Designing a minibinder against a superoxide dismutase

The target was superoxide dismutase from a Saprospiraceae bacterium.

Target sequence: MKSQLMFFLFTLLMVTNACEPKNTAKSSGSDTLQLNNGEKWEVNEEMMPYLKGMQGALLSYDVAEGDYTMLAETLHGYNKKLIKSCTMDGKSHDQLHVWLHPYLELTDALSKAKTADDAAQIVLKIKSSFETFNQHFQ

Starting binder sequence: SEEEIEEEIEEVIREMKRKFPKLYKHLRDWIEFLVENEVNEEQEKYLDFTVNLMLKNMYDPGDEDAEEFLELWEELKRLVRRL

The predicted pose of the binder on its target:
Amino acid sequence: MKSQLMFFLFTLLMVTNACEPKNTAKSSGSDTLQLNNGEKWEVNEEMMPYLKGMQGALLSYDVAEGDYTMLAETLHGYNKKLIKSCTMDGKSHDQLHVWLHPYLELTDALSKAKTADDAAQIVLKIKSSFETFNQHFQ
Amino acid sequence: SEEEIEEEIEEVIREMKRKFPKLYKHLRDWIEFLVENEVNEEQEKYLDFTVNLMLKNMYDPGDEDAEEFLELWEELKRLVRRL
Repeated sequence: MKSQLMFFLFTLLMVTNACEPKNTAKSSGSDTLQLNNGEKWEVNEEMMPYLKGMQGALLSYDVAEGDYTMLAETLHGYNKKLIKSCTMDGKSHDQLHVWLHPYLELTDALSKAKTADDAAQIVLKIKSSFETFNQHFQ
Repeated sequence: SEEEIEEEIEEVIREMKRKFPKLYKHLRDWIEFLVENEVNEEQEKYLDFTVNLMLKNMYDPGDEDAEEFLELWEELKRLVRRL
């Protein structure tokens, strides 16, 4: 019973990936994040200062007049510290990566933004990414 | 032979785990996807992008450990293509 359900889910995923020329298996965002039996996944304590620093930087950023290149550099510095501080394991670690990889793509895109309008849209997506994070992790 | 290539793949993975345990942990799902599936060119490019993105977010430019991991990643891809 479980094996056939897993087989059907895996087959559906592969068909979806075959129809999308740029996405493979692990780049899903908030649509594939799950809760831990209705509860949030716990991050390890060493990660918390960096998560707070990232969100603080986003909160204080002025979309109209802010320096988005400096924001991207700030977030990138926090990304390194967050990833190196991670000691999560098992299912919680797997769920972290469902969130983390799309977030890292957004900060990479912000570093490459060519206009303030493009940067503003990316910053909105990063803020939305942290709203999703806060709904699933603690 | 296919068995010999599979043994070489396992050796590369063991080396990744031994020398880069934290990096392997963060990339495990993508490494396993490459090895366990028949990936097409678009999927392989995305895996490359993801591996390089993780390295960029863990290491400074020119870091020798990052370069060594990339060599193992390139070897893993070469072996998988031969299957």

All structures and binding outcomes here were computed predictions, and none was measured.

Bearing the Glu36 to Leu substitution in its second helix, the binder was predicted to bind about as strongly as before. Neither side chain made steady contact with the target. Although the pose shifted and binder Asn57 lost a hydrogen bond to target His76, the starting design remained the running best.

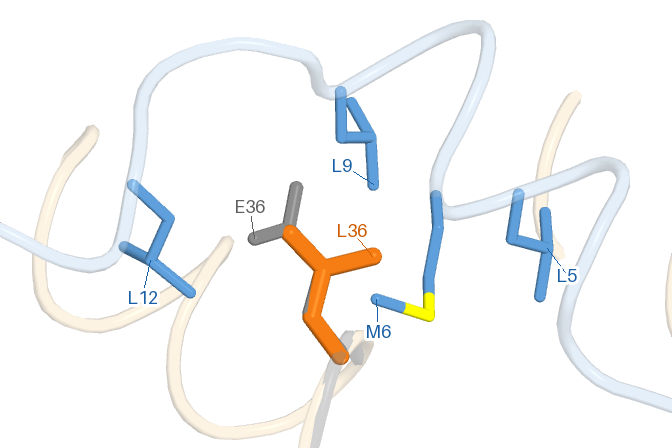
Glu36 to Leu, with the old binder laid onto the new pose, the old side chain gray, the new one orange, and target Leu5, Met6, Leu9 and Leu12 blue. Each close-up shows one of several predicted models, with close polar atoms joined by dashes; the text follows the consensus of the predictions, so the two can differ.

What Leu53 to Gln, in the binder's third helix, did to predicted binding was reduce it sharply. Leucine had rested against target Leu104, Glu105 and Asp108, whereas the variant could not be placed reliably and was dropped. A polar amide probably suited this spot less well than a compact hydrocarbon.

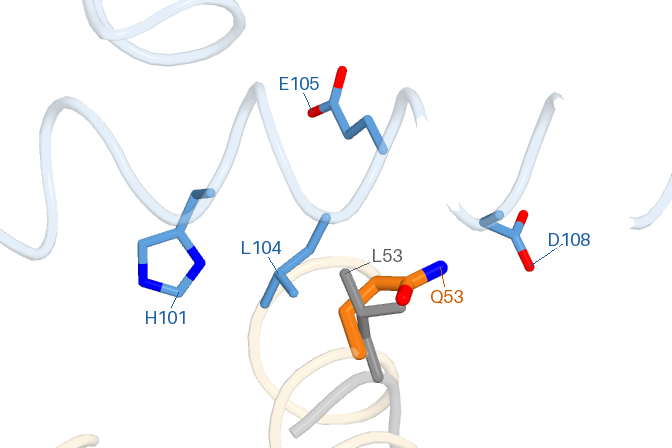
Leu53 to Gln, with target His101, Leu104, Glu105 and Asp108.

The thing to know about Phe49 to Tyr, also in the third helix, is that it strengthened the predicted interaction. Both rings lay against target Glu105, but in a shifted pose tyrosine also hydrogen-bonded to target Asp108. Offering a hydroxyl to that carboxylate plausibly explained the gain, and this variant became the running best.

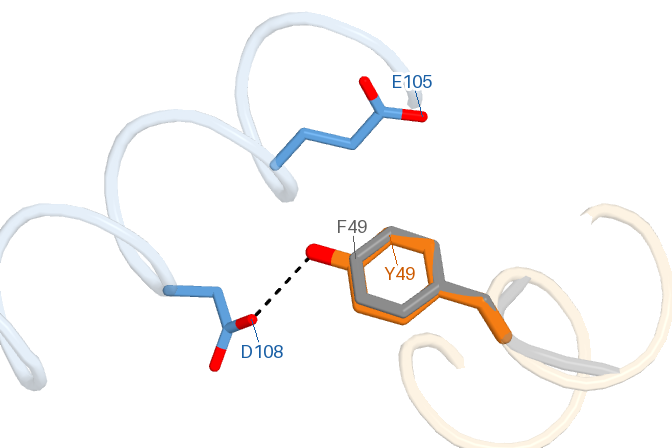
Phe49 to Tyr, overlaid in the new pose, with target Glu105 and Asp108.

What Met54 to Trp produced was much tighter predicted binding. From the third helix, methionine had touched only target Ile83. Tryptophan also reached target His97, Leu100, His101 and Leu104, hydrogen-bonding to His101, which suggested that its broad ring filled underused space. As the pose shifted, binder Tyr46 and Thr50 engaged target His101, and binder Tyr49 settled against target Asp108. These gains apparently outweighed losses between binder His26 and target Ile83 and Cys86, and of a salt bridge from binder Arg28 to target Asp94. Trp54 was carried forward.

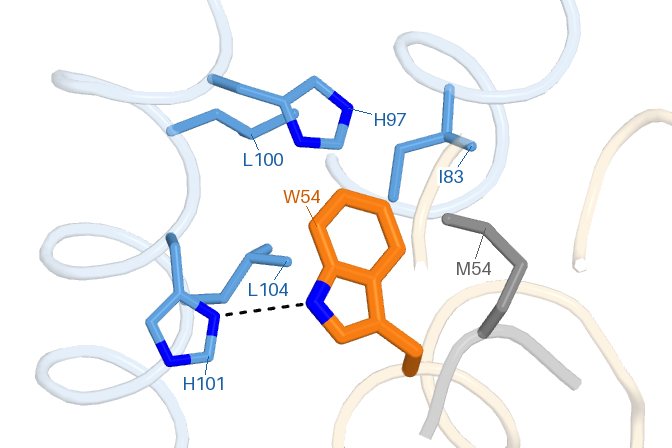
Met54 to Trp, with target Ile83, His97, Leu100, His101 and Leu104.

If I had to sum up the prediction for Met58 to Tyr in a word, it would be worse. This third-helix position kept its contact with target Ile83 and added packing and a backbone hydrogen bond with target Lys84, while binder Asn57 gained a bond to target His76. The pose moved, but the contacts did not explain the decline. Met58 stayed.

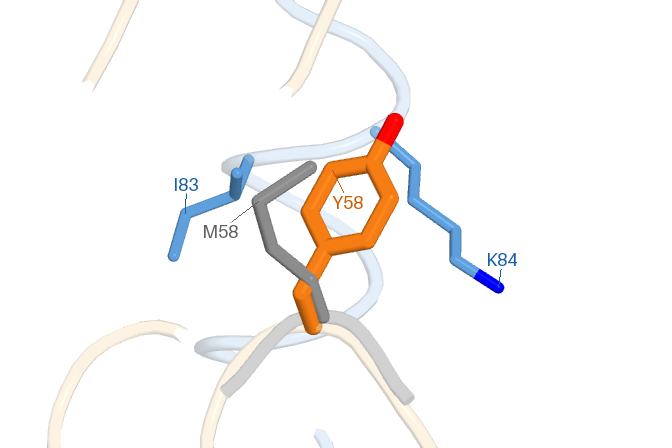
Met58 to Tyr, with target Ile83 and Lys84.

Under Leu53 to Tyr, predicted binding was far worse. Leucine's fit against target Leu104, Glu105 and Asp108 again gave way to an uncertain placement. With both an amide and a bulky aromatic faring badly, the site seemed to need leucine's shape and nonpolar character, and leucine was retained.

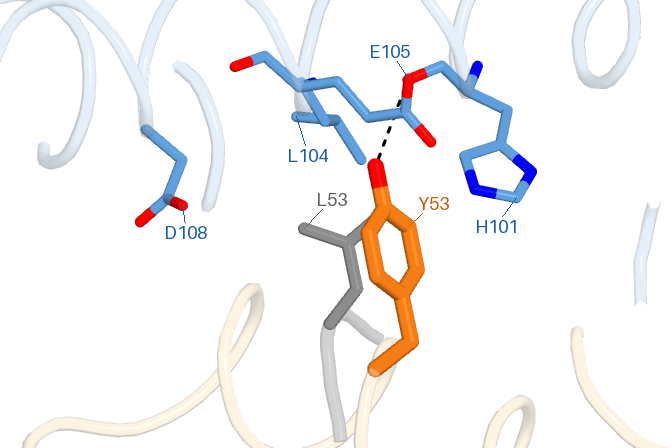
Leu53 to Tyr, with target His101, Leu104, Glu105 and Asp108.

Bearing the Glu38 to His substitution, the binder held the target with about the same predicted strength. The pose shifted, but this loop position had no consistent partner before or after, and the running best stood.

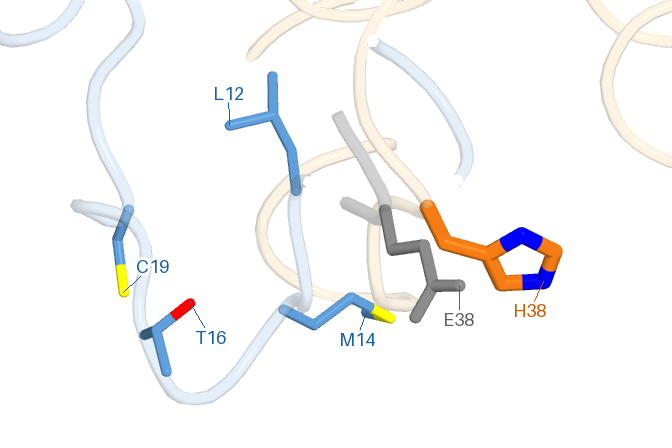
Glu38 to His, with target Leu12, Met14, Thr16 and Cys19.

What Glu36 to Tyr did to predicted binding in the next round was essentially nothing. Like glutamate and leucine, tyrosine found no lasting contact from this position, and it was not kept.

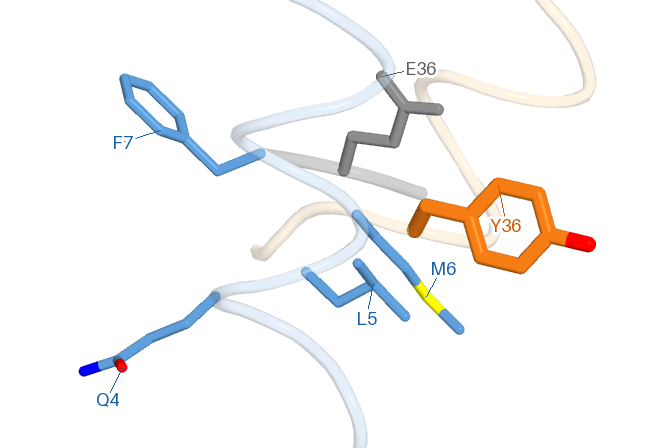
Glu36 to Tyr, with target Gln4, Leu5, Met6 and Phe7.

The thing to know about Glu6 to His, in the binder's first helix, is that it left predicted affinity about where it was. The pose moved, but neither residue engaged the target steadily, and Glu6 stayed.

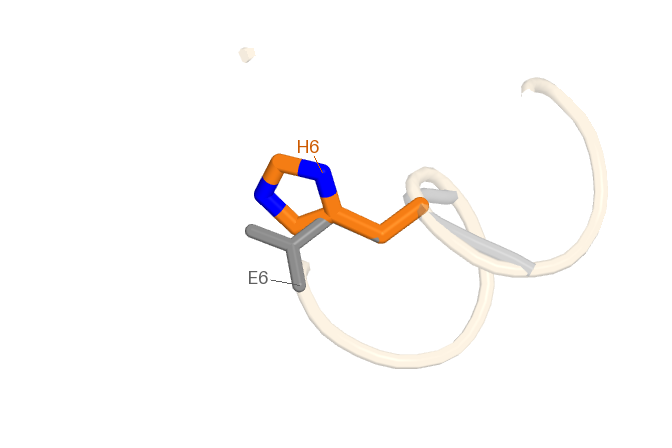
Glu6 to His, overlaid in the new pose, with no target residue near enough to draw.

What His26 to Trp produced was tighter modelled binding. In the running best, this second-helix histidine had touched only target His97. With a shift in pose, tryptophan spread across target Ile83, Cys86, His93, His97 and Leu100 and made a backbone hydrogen bond with His97. The larger ring probably buried more of the partly nonpolar surface it shared with binder Trp54. This variant became the running best.

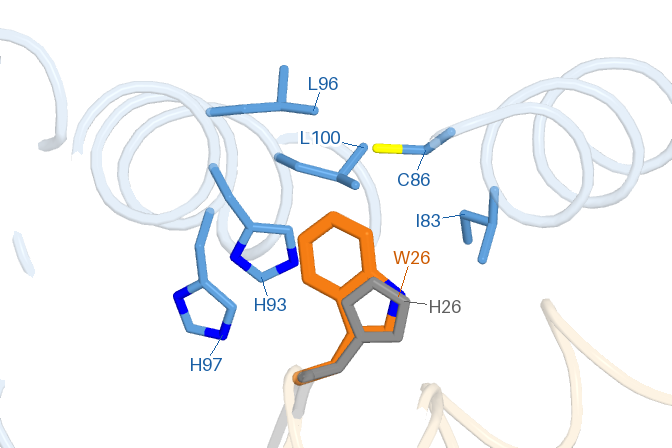
His26 to Trp, with target Ile83, Cys86, His93, Leu96, His97 and Leu100.

In a word, the prediction for Lys25 to Glu was neutral. This second-helix lysine had formed a salt bridge with target Asp89, bonded to the backbone of target Met88 and leaned on target His93. Glutamate, in a shifted pose, kept only the His93 contact, so the polar links apparently contributed little. Lys25 stayed.

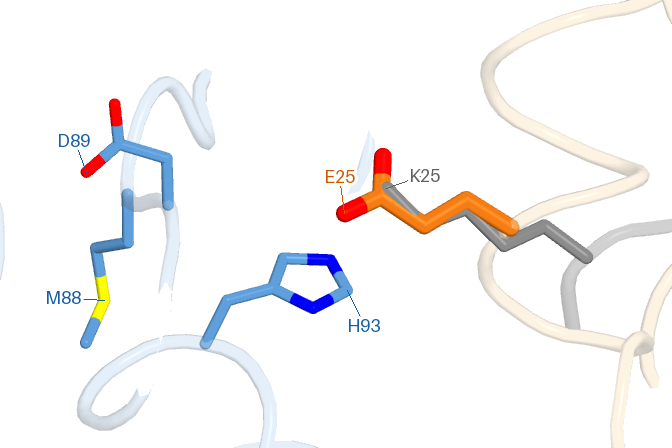
Lys25 to Glu, with target Met88, Asp89 and His93.

Under Lys22 to Arg, in the second helix, predicted binding was essentially unaffected. Both residues hydrogen-bonded to the backbone of target Ile83, Lys84 and Cys86, so either positively charged donor seemed to serve. Binder Tyr46 picked up a contact with target Ala25, but the substitution was not adopted.

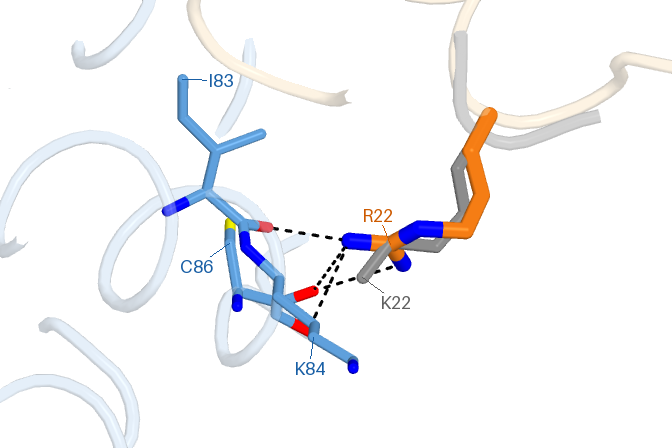
Lys22 to Arg, with target Ile83, Lys84 and Cys86.

Bearing Tyr59 to Phe, the binder was expected to bind about as well as the running best. The pose shifted, yet either loop residue only grazed target Lys80, presumably leaving the hydroxyl little to do. Tyr59 remained.

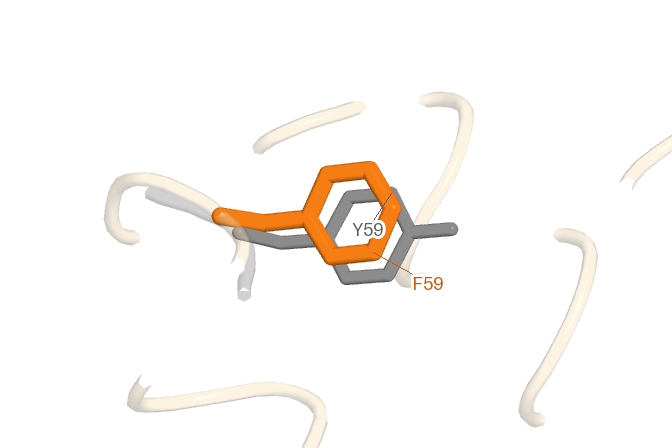
Tyr59 to Phe, with no target residue near enough to draw.

What Asn57 to Tyr, in the third helix, did to computed binding was reduce it. Asparagine had hydrogen-bonded to target Asn79 and touched target Leu104. Tyrosine lay against target His76, Asn79, Lys80, Ile83 and Leu104 and bonded to Thr107 instead. In the shifted pose, binder Lys56 lost its backbone hydrogen bond with target His76, though it also escaped the like charge of target Lys112. The ring may have displaced well-placed polar bonds, and Asn57 was kept.

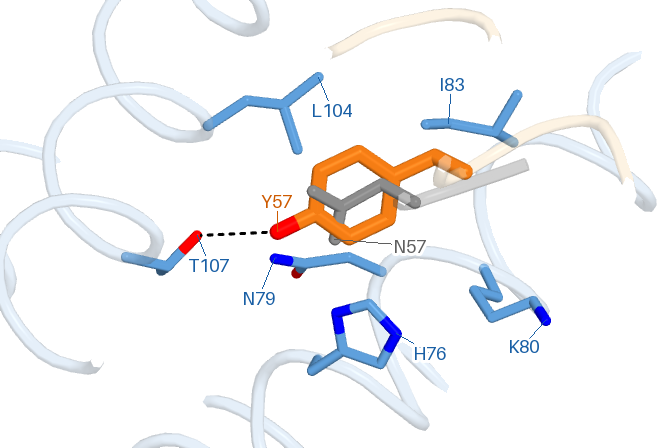
Asn57 to Tyr, with target His76, Asn79, Lys80, Ile83, Leu104 and Thr107.

The thing to know about Asp29 to Tyr, in the second helix, is that it hardly altered predicted affinity. Aspartate had no steady partner in the running best, while tyrosine met target Ser27 and Ser28 as the pose moved. Those small polar residues apparently offered little, and Asp29 stayed.

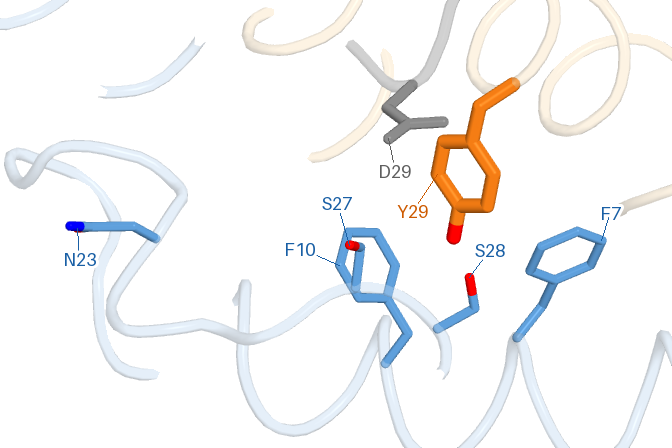
Asp29 to Tyr, with target Phe7, Phe10, Asn23, Ser27 and Ser28.

What Lys25 to Arg produced was practically unaltered predicted binding. In a shifted pose, arginine rested against target Asp89 and His93 without lysine's salt bridge or its bond to target Met88. The running best stood.

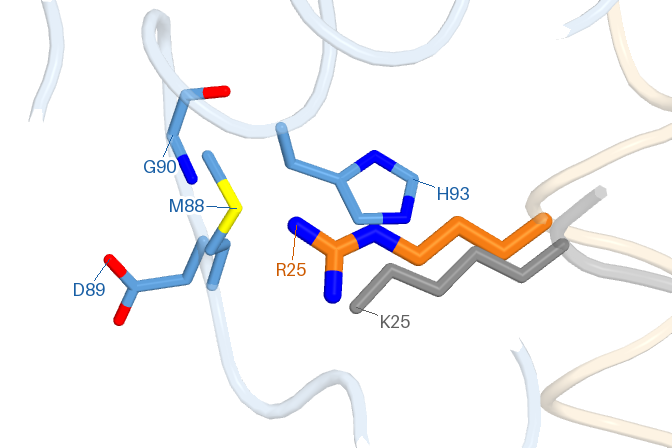
Lys25 to Arg, with target Met88, Asp89, Gly90 and His93.

Summed up in a word, the prediction for Lys25 to Ser was neutral. Serine lost the links to target Met88 and Asp89 and merely brushed target His93. Lysine stayed, although these rounds suggested that neither charge nor length mattered much here.

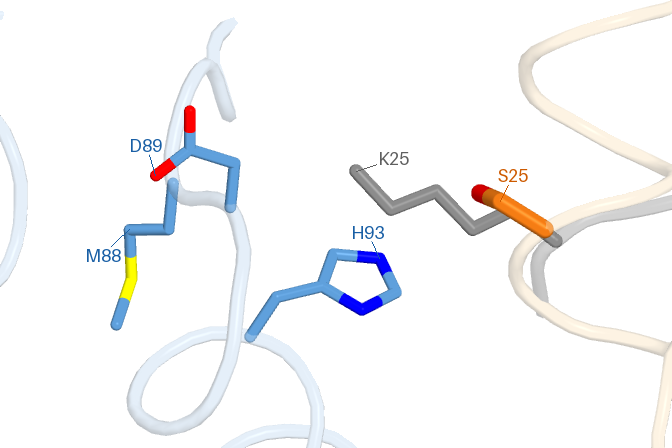
Lys25 to Ser, with target Met88, Asp89 and His93.

Under Tyr46 to Met, in the third helix, modelled binding was worse. Tyrosine had hydrogen-bonded to target His101 and Glu105, whereas methionine touched target Met14 in an altered pose. Losing the hydroxyl was the likely cost, and Tyr46 was retained.

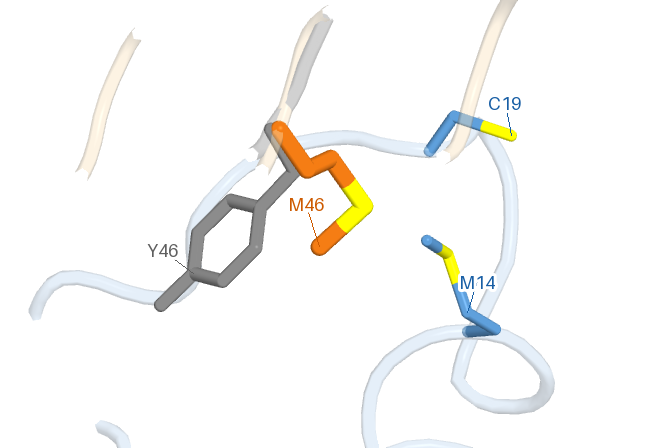
Tyr46 to Met, overlaid in the new pose, with target Met14 and Cys19.

Bearing Tyr49 to Trp, the binder was predicted to bind less strongly. Tryptophan still met target Glu105 but lost both packing and the hydrogen bond with target Asp108. As the pose moved, binder Thr50 and Lys56 lost their packing against target His101 and His76, respectively. Tyr49 stayed, its hydroxyl seemingly supplying what neither phenylalanine nor tryptophan could.

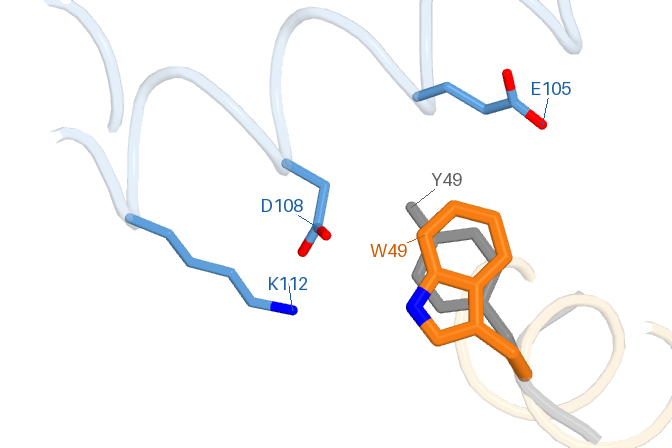
Tyr49 to Trp, with target Glu105, Asp108 and Lys112.

The overall best design combined Phe49 to Tyr, Met54 to Trp and His26 to Trp. It had a confidently modelled interface and was predicted to bind far better than the start.

Final binder sequence: SEEEIEEEIEEVIREMKRKFPKLYKWLRDWIEFLVENEVNEEQEKYLDYTVNLWLKNMYDPGDEDAEEFLELWEELKRLVRRL

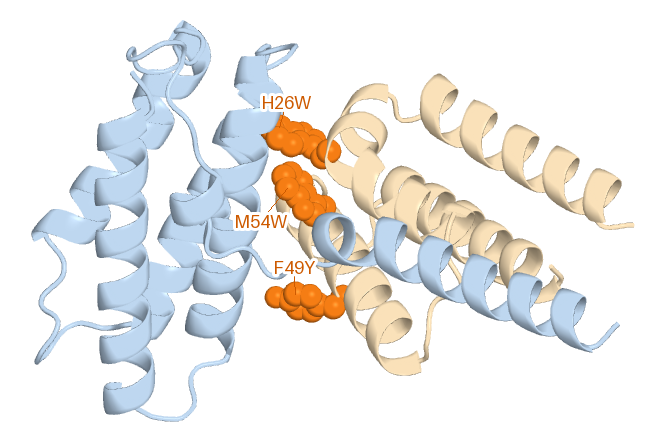
The final complex, with the target pale blue, the binder pale orange, and the substituted Trp26, Tyr49 and Trp54 side chains as orange spheres.

The predictions favored an interface carried by the binder's second and third helices. Tryptophans at binder positions 26 and 54 covered the nonpolar and histidine side chains around target Ile83, His97 and Leu100. Tyrosines at binder positions 46 and 49 offered hydrogen bonds to target His101, Glu105 and Asp108. Leucine was strongly preferred at binder position 53, while lysine or arginine served equally at 22. Substitutions at binder positions 6, 25, 29, 36, 38 and 59 made little difference.

The predictions argued against glutamine or tyrosine at binder position 53, against giving up the hydroxyl at 46 or 49, and against enlarging binder Asn57 or Met58 to tyrosine, even though that added contacts. Extra bulk was favored only where it reached the patch around target His97 and Leu100.